# Minibinder design against competence protein ComGF

The site on competence protein ComGF from Thermoactinomycetaceae posed a mixed chemical problem. Its strands and loops placed aromatic and aliphatic side chains among acidic and basic ones, so a binder had to cover nonpolar surface while accommodating charges of both signs. All structures and outcomes described here were computed, not measured.

Target sequence: MVIIIPAVMNLYLSMERDLKKIVGKQHLQGEAAAWMTDFRDEVKSGRHFRLTEEGWLLFERSSGDTVRYSHDRRRLVRSVRRAGEKRFKGRTVMAHNVYIVTFATDREGVFVDIGLQNWHSDVSYQTYIRGRAP

Starting minibinder, 86 residues: MSVEERLQEALQRFLEERFGVDVEDLRRAAEGLTGDEALAAVYLSYLREIRQVARQVPEDEPDEDIERLAAPLGRRIVRKYRAARQ

The two are predicted to dock like this:
Amino acid sequence: MVIIIPAVMNLYLSMERDLKKIVGKQHLQGEAAAWMTDFRDEVKSGRHFRLTEEGWLLFERSSGDTVRYSHDRRRLVRSVRRAGEKRFKGRTVMAHNVYIVTFATDREGVFVDIGLQNWHSDVSYQTYIRGRAP
Amino acid sequence: MSVEERLQEALQRFLEERFGVDVEDLRRAAEGLTGDEALAAVYLSYLREIRQVARQVPEDEPDEDIERLAAPLGRRIVRKYRAARQ
């Protein structure tokens, strides 16, 4: 009986750990999906994709505004510089738990490689998004 | 030691112990000693990604949290390494 009690406790702890991993992964997947939809729509209407020296993404909206996606303290952050202005403003946190994000650009679009991690799990996504035709 | 150095040590242990990836072979390729351009690119990615991740971490981050980062980062490098060996 005493031997059985420790074995049951070990099984419970193992099941709790596995459940935390599943829930944690679902949270990361949901967070990535939420911003990816908006990001994809914005890139599809964008032009002049380029990177800063830090590797952050810059591109221009049809309005002439410049959008910047940056990586700050494990957050994916969007900000906007209006046409004719010098500074980026309107910082919006697009995703949390981002331990790495890498952008690459070509004439036609943007490649994104993003990794998210919380205490329980991690996920990664890679995608290419074509921008607005000239 | 800096977060970058601590992360690099944890990542190297992960790659060598769990997947048998010899980081020194990567470094030699990047120095042009082997002529393996694909493997050289893996080493450059390894260095760049360590720096990128380390910038997001406070200098006083506990070692156990640094080690938790090394696992997913290491799996990224292993995927690139395996692709380079094809």

The binder met the target through helices 3 and 4. Each variant was made from the running best and compared with it. Target residues are labelled as such, and all others belong to the binder.

## 1. R76G

R76G was predicted to destabilize the complex, so the starting design stayed. This helix 4 arginine had rested against target Y99 and I100 and formed a salt bridge with target D113. The variant could not be placed reliably on the target. Glycine offers neither packing nor charge, and it may also have loosened the helix.

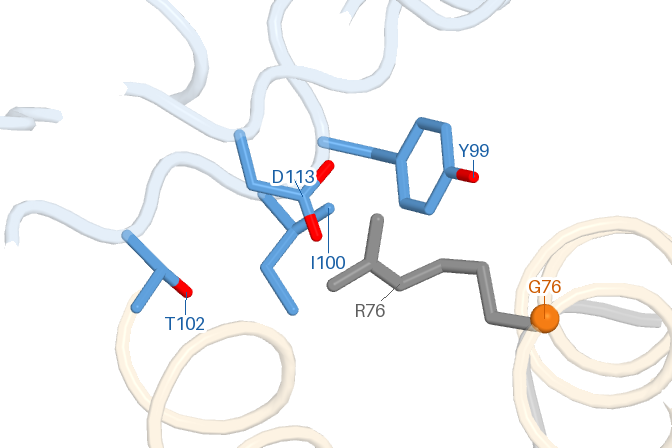
R76G laid onto the earlier design's pose near target Y99, I100, T102 and D113, with the old side chain gray, the new one orange and target residues blue. Each close-up shows one of several predicted models, with close polar atoms joined by dashes; the discussion ignores those that don't recur across predictions.

## 2. E49D

With E49D the modelled interface improved greatly, and the variant became the running best. Both acids lay against target I100 from helix 3. The contacts changed at R76, which gained a hydrogen bond to target T102 and packing against target D113 while leaving target Y99. Shortening the acid by one methylene may have let that arginine settle more favorably.

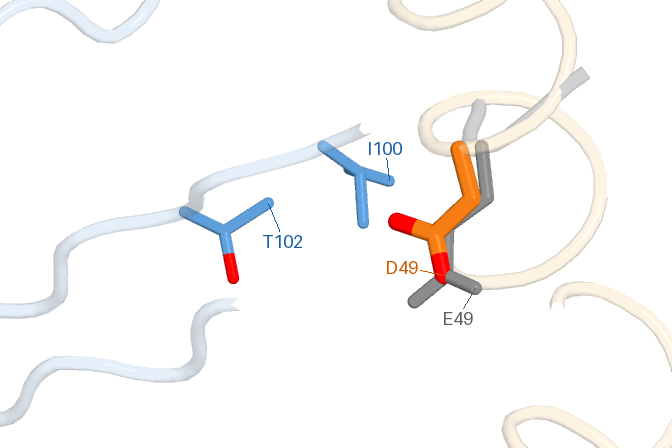
E49D beside target I100 and T102.

## 3. L73I

Predicted affinity was much lower with L73I. The helix 4 leucine had only grazed target Y99 and I100, yet its replacement left the binding pose uncertain. Such faint contacts did not explain the loss, although β-branched isoleucine may have fitted the helix poorly.

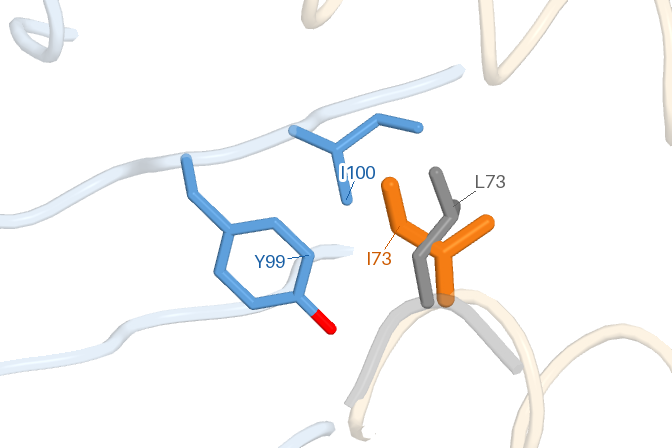
L73I near target Y99 and I100.

## 4. R75F

R75F was expected to hurt badly. The arginine, on helix 4, had formed a salt bridge with target D122, and no dependable pose emerged for the variant. Phenylalanine cannot supply a countercharge, which probably made it a poor partner for that carboxylate.

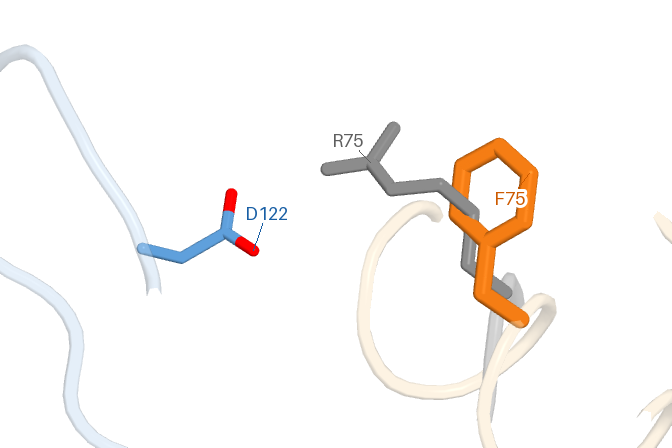
R75F with target D122.

## 5. R79H

R79H was far inferior by the score. In the running best, this helix 4 arginine paired with target D113 and leaned on target Q126. The variant's placement was uncertain, but histidine, being shorter and mostly neutral, was unlikely to preserve the salt bridge.

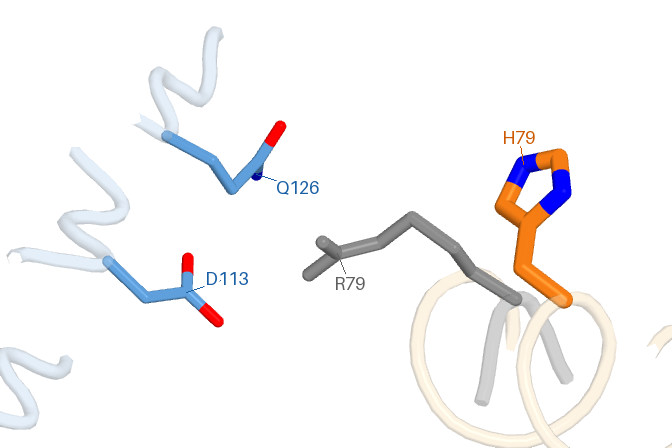
R79H with target D113 and Q126.

## 6. Q56E

The modelled interface deteriorated with Q56E. From helix 3, glutamine had packed against target H71 and hydrogen-bonded to the backbone of target H71, R73 and R74. Glutamate kept the bonds to target R73 and R74 but brought negative charge close to target D72, and Q52 also lost its hydrogen bond to target H71. Repulsion and removal of the amide donor were plausible causes.

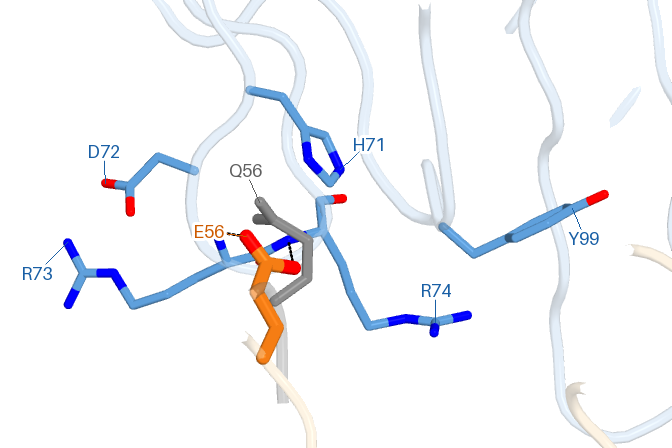
Q56E among target H71, D72, R73 and R74.

## 7. K80I

K80I was predicted to destabilize the complex strongly. The helix 4 lysine had only brushed target D113, and isoleucine made no lasting contact. Helix 3 gained some packing, while L69 lost its contact with target Y99. That shift, or the removal of positive charge near target D113, may have contributed, but neither clearly explained so large an effect.

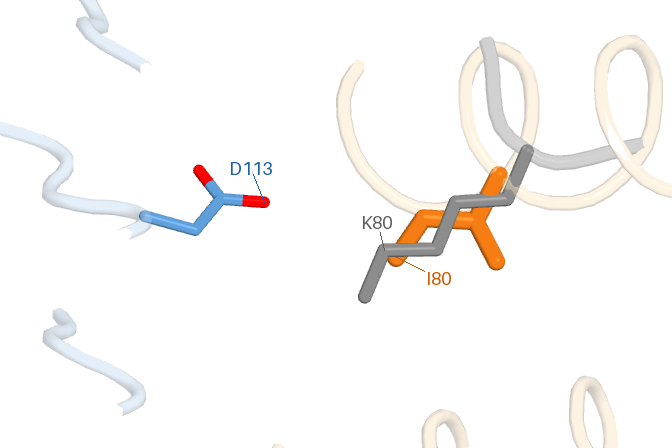
K80I near target D113.

## 8. L69R

L69R lowered predicted affinity sharply. Leucine on helix 4 had packed against target Y99, whereas arginine sat near the like charge of target R74. Hydrogen bonds from Q56 to the backbone of target R73 and from R68 to that of target N118 also disappeared. The mutation appeared to trade nonpolar packing for repulsion.

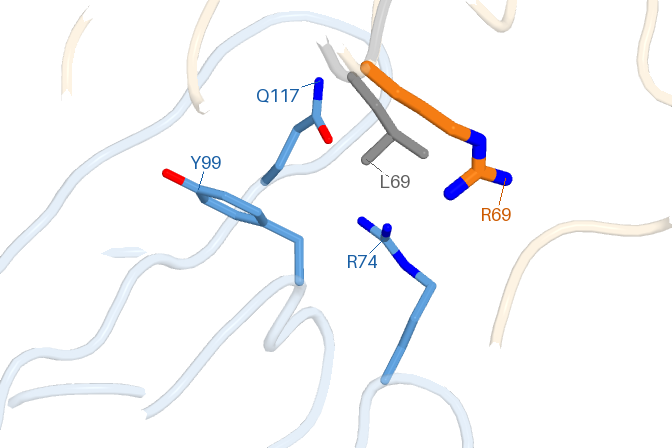
L69R with target R74, Y99 and Q117.

## 9. L73F

With L73F the modelled interface deteriorated severely. Phenylalanine packed against target Y99, which leucine had scarcely reached, so the contacts did not account for the result. Since isoleucine had also fared badly, leucine's particular shape may have mattered to the binder's own packing.

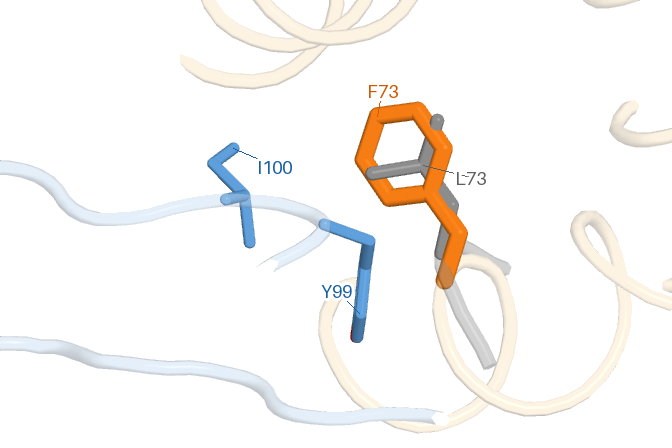
L73F near target Y99 and I100.

## 10. R55I

R55I was inferior by the score. This helix 3 arginine had made only marginal contact with target E54, and isoleucine found no steady partner. A loose electrostatic attraction may have been lost, though the evidence was thin.

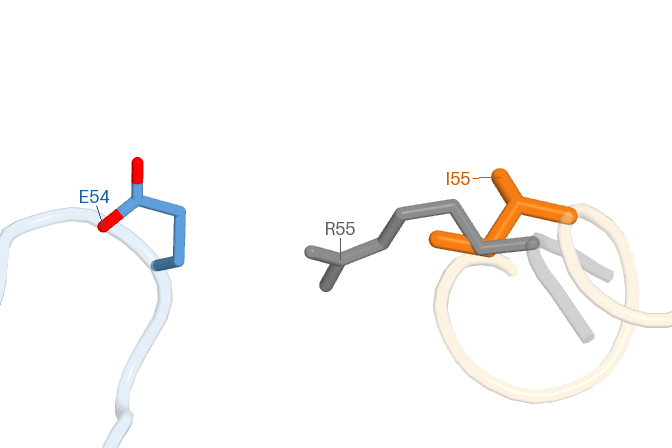
R55I near target E54.

## 11. L69Y

L69Y was expected to hurt considerably. Tyrosine gave up leucine's packing against target Y99 and merely skimmed target R74. Q56 made new contacts with target R74 but lost its bonds to the backbone of target R73 and R74, and R68 lost its bond to target N118. Both arginine and neutral tyrosine had now fared poorly here, suggesting that size and fit mattered beyond charge alone.

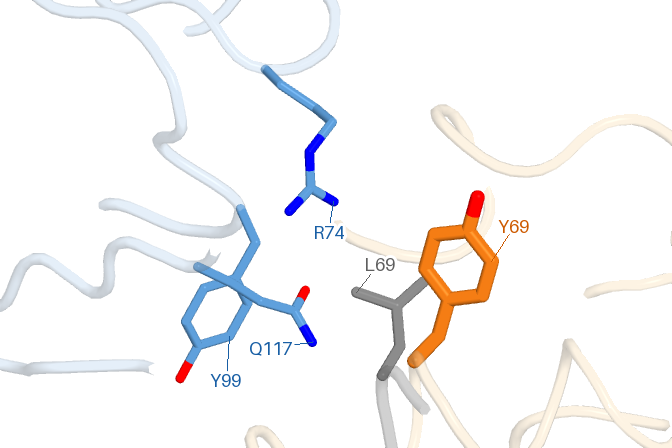
L69Y with target R74, Y99 and Q117.

## 12. Q52L

Predicted affinity was much higher with Q52L, which joined E49D in the running best. The helix 3 glutamine had hydrogen-bonded to target H71 and the backbone of target V101. Leucine instead settled against target I100, as D49 and V53 did. Covering this nonpolar side chain was probably worth more than the hydrogen bonds, whose partners had to shed water to form them.

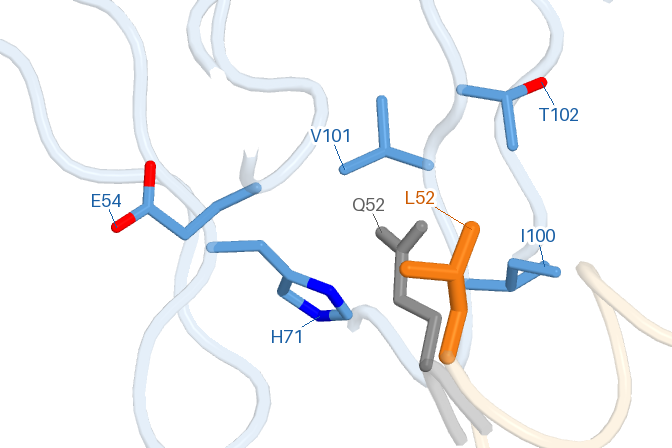
Q52L among target H71, I100, V101 and T102.

## 13. D49I

D49I was predicted to destabilize the complex relative to E49D+Q52L. Isoleucine still touched target I100, but L52 and R76 no longer did, and R76 lost its hydrogen bond to target T102. New contacts elsewhere with target H71 and Y99 evidently did not compensate. As with E49D, position 49 seemed to act through its neighbors, with aspartate best supporting the placement of R76.

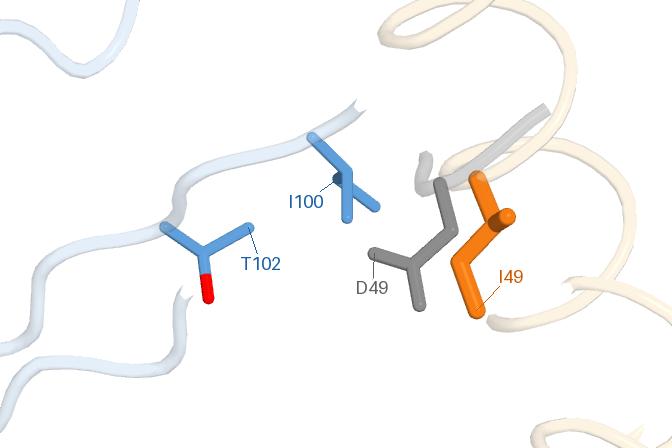
D49I beside target I100 and T102.

## 14. R68I

R68I left predicted affinity about unchanged and was not carried forward. This helix 4 position kept its backbone hydrogen bond to target Q117 and its packing against target W119. The bond to the backbone of target N118 vanished, while new contacts appeared, including D65 against target W119. The retained interactions apparently did not require arginine.

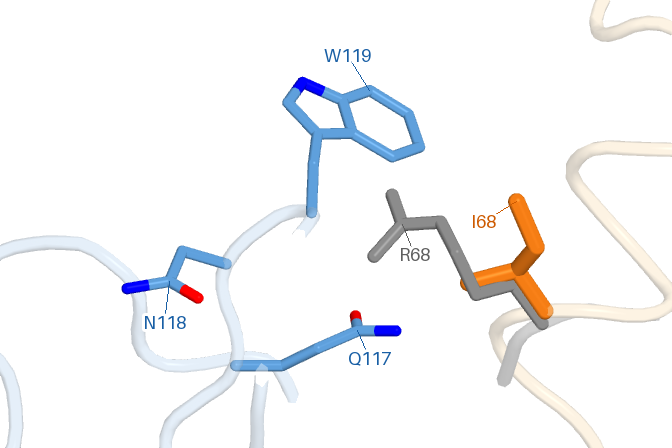
R68I with target Q117, N118 and W119.

## 15. Q56E

Q56E, now made on E49D+Q52L, was far inferior by the score. Glutamate again lay near the negative charge of target D72, and this time only its hydrogen bond to the backbone of target R73 survived. The additional loss at target R74 may have explained the heavier penalty. In both backgrounds the predictions favored the neutral amide.

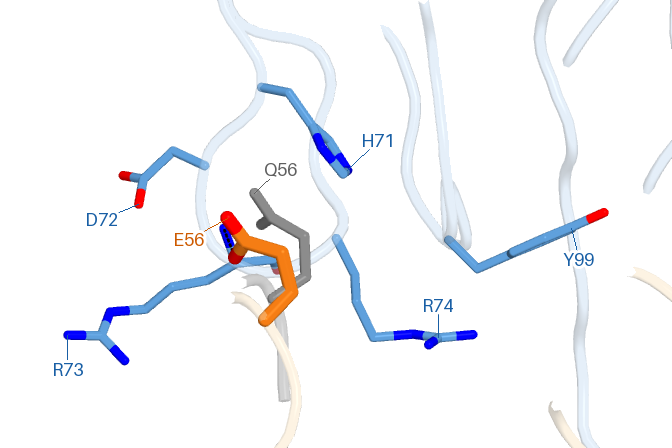
Q56E beside target H71, D72, R73 and R74.

## 16. P72A

P72A was roughly level by the score, and the running best kept proline. Alanine preserved this helix 4 position's packing against target Y99 and D122 and added a hydrogen bond from its backbone to target Y99. Elsewhere, R76 lost some contact with target D113, and R79 exchanged packing against target Q126 for a hydrogen bond to target S124. Gains and losses may have cancelled.

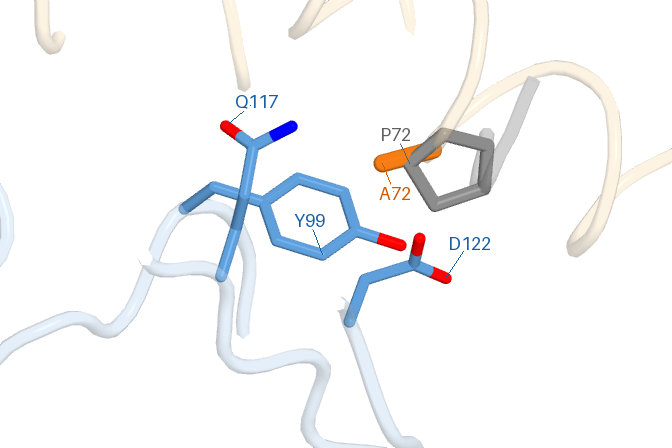
P72A with target Y99, Q117 and D122.

## 17. R76I

The modelled interface deteriorated greatly with R76I. Arginine had packed against target I100, hydrogen-bonded to target T102, and engaged both the carboxylate and backbone of target D113. The variant had no trustworthy pose. Together with R76G, this suggested that the position needed reach, charge and hydrogen-bond donors, which nonpolar bulk could not replace.

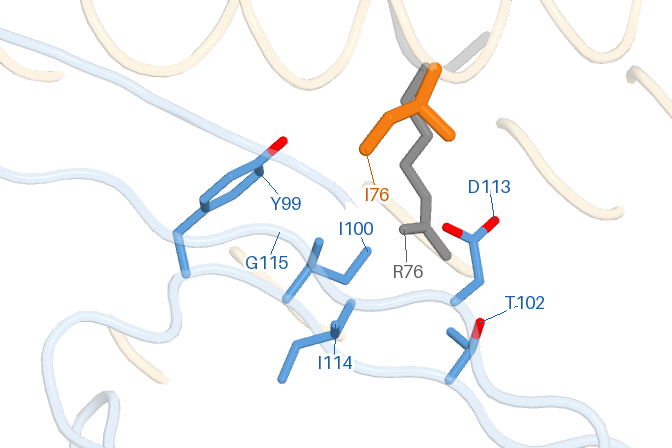
R76I laid onto the earlier design's pose near target Y99, I100, T102 and D113.

## What this target wanted from a binder

The overall best was E49D+Q52L, which was far superior to the start by the score and had a confidently predicted interface.

Final sequence: MSVEERLQEALQRFLEERFGVDVEDLRRAAEGLTGDEALAAVYLSYLRDIRLVARQVPEDEPDEDIERLAAPLGRRIVRKYRAARQ

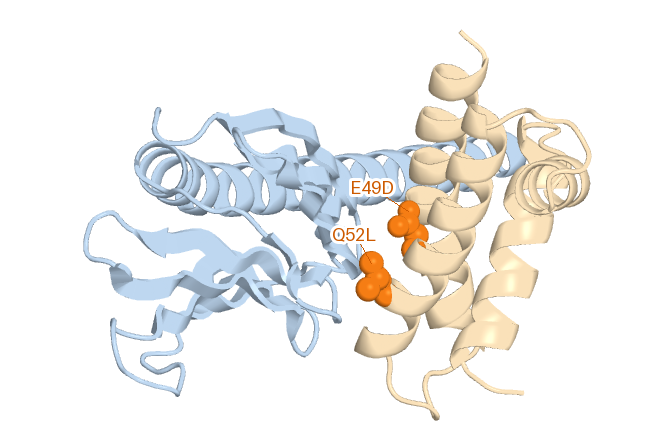
The whole final complex, with the target pale blue, the binder pale orange and the side chains changed by E49D+Q52L as orange spheres.

The predictions favored aliphatic cover for the nonpolar patch, with L52 and V53 against target I100 and L69 against target Y99. Beside it they favored long cationic side chains, with R76 and R79 at target D113 and R75 at target D122. They also preferred a short aspartate at position 49 and a neutral glutamine at position 56, where the amide bonded to the target's backbone. Position 68 tolerated isoleucine and position 72 tolerated alanine, each preserving its packing.

The predictions argued against negative charge beside target D72, large or cationic residues at position 69, and removal of the salt-bridging arginines. They also favored keeping R55, L73 and K80, a reminder that a residue with little target contact was not necessarily free to change.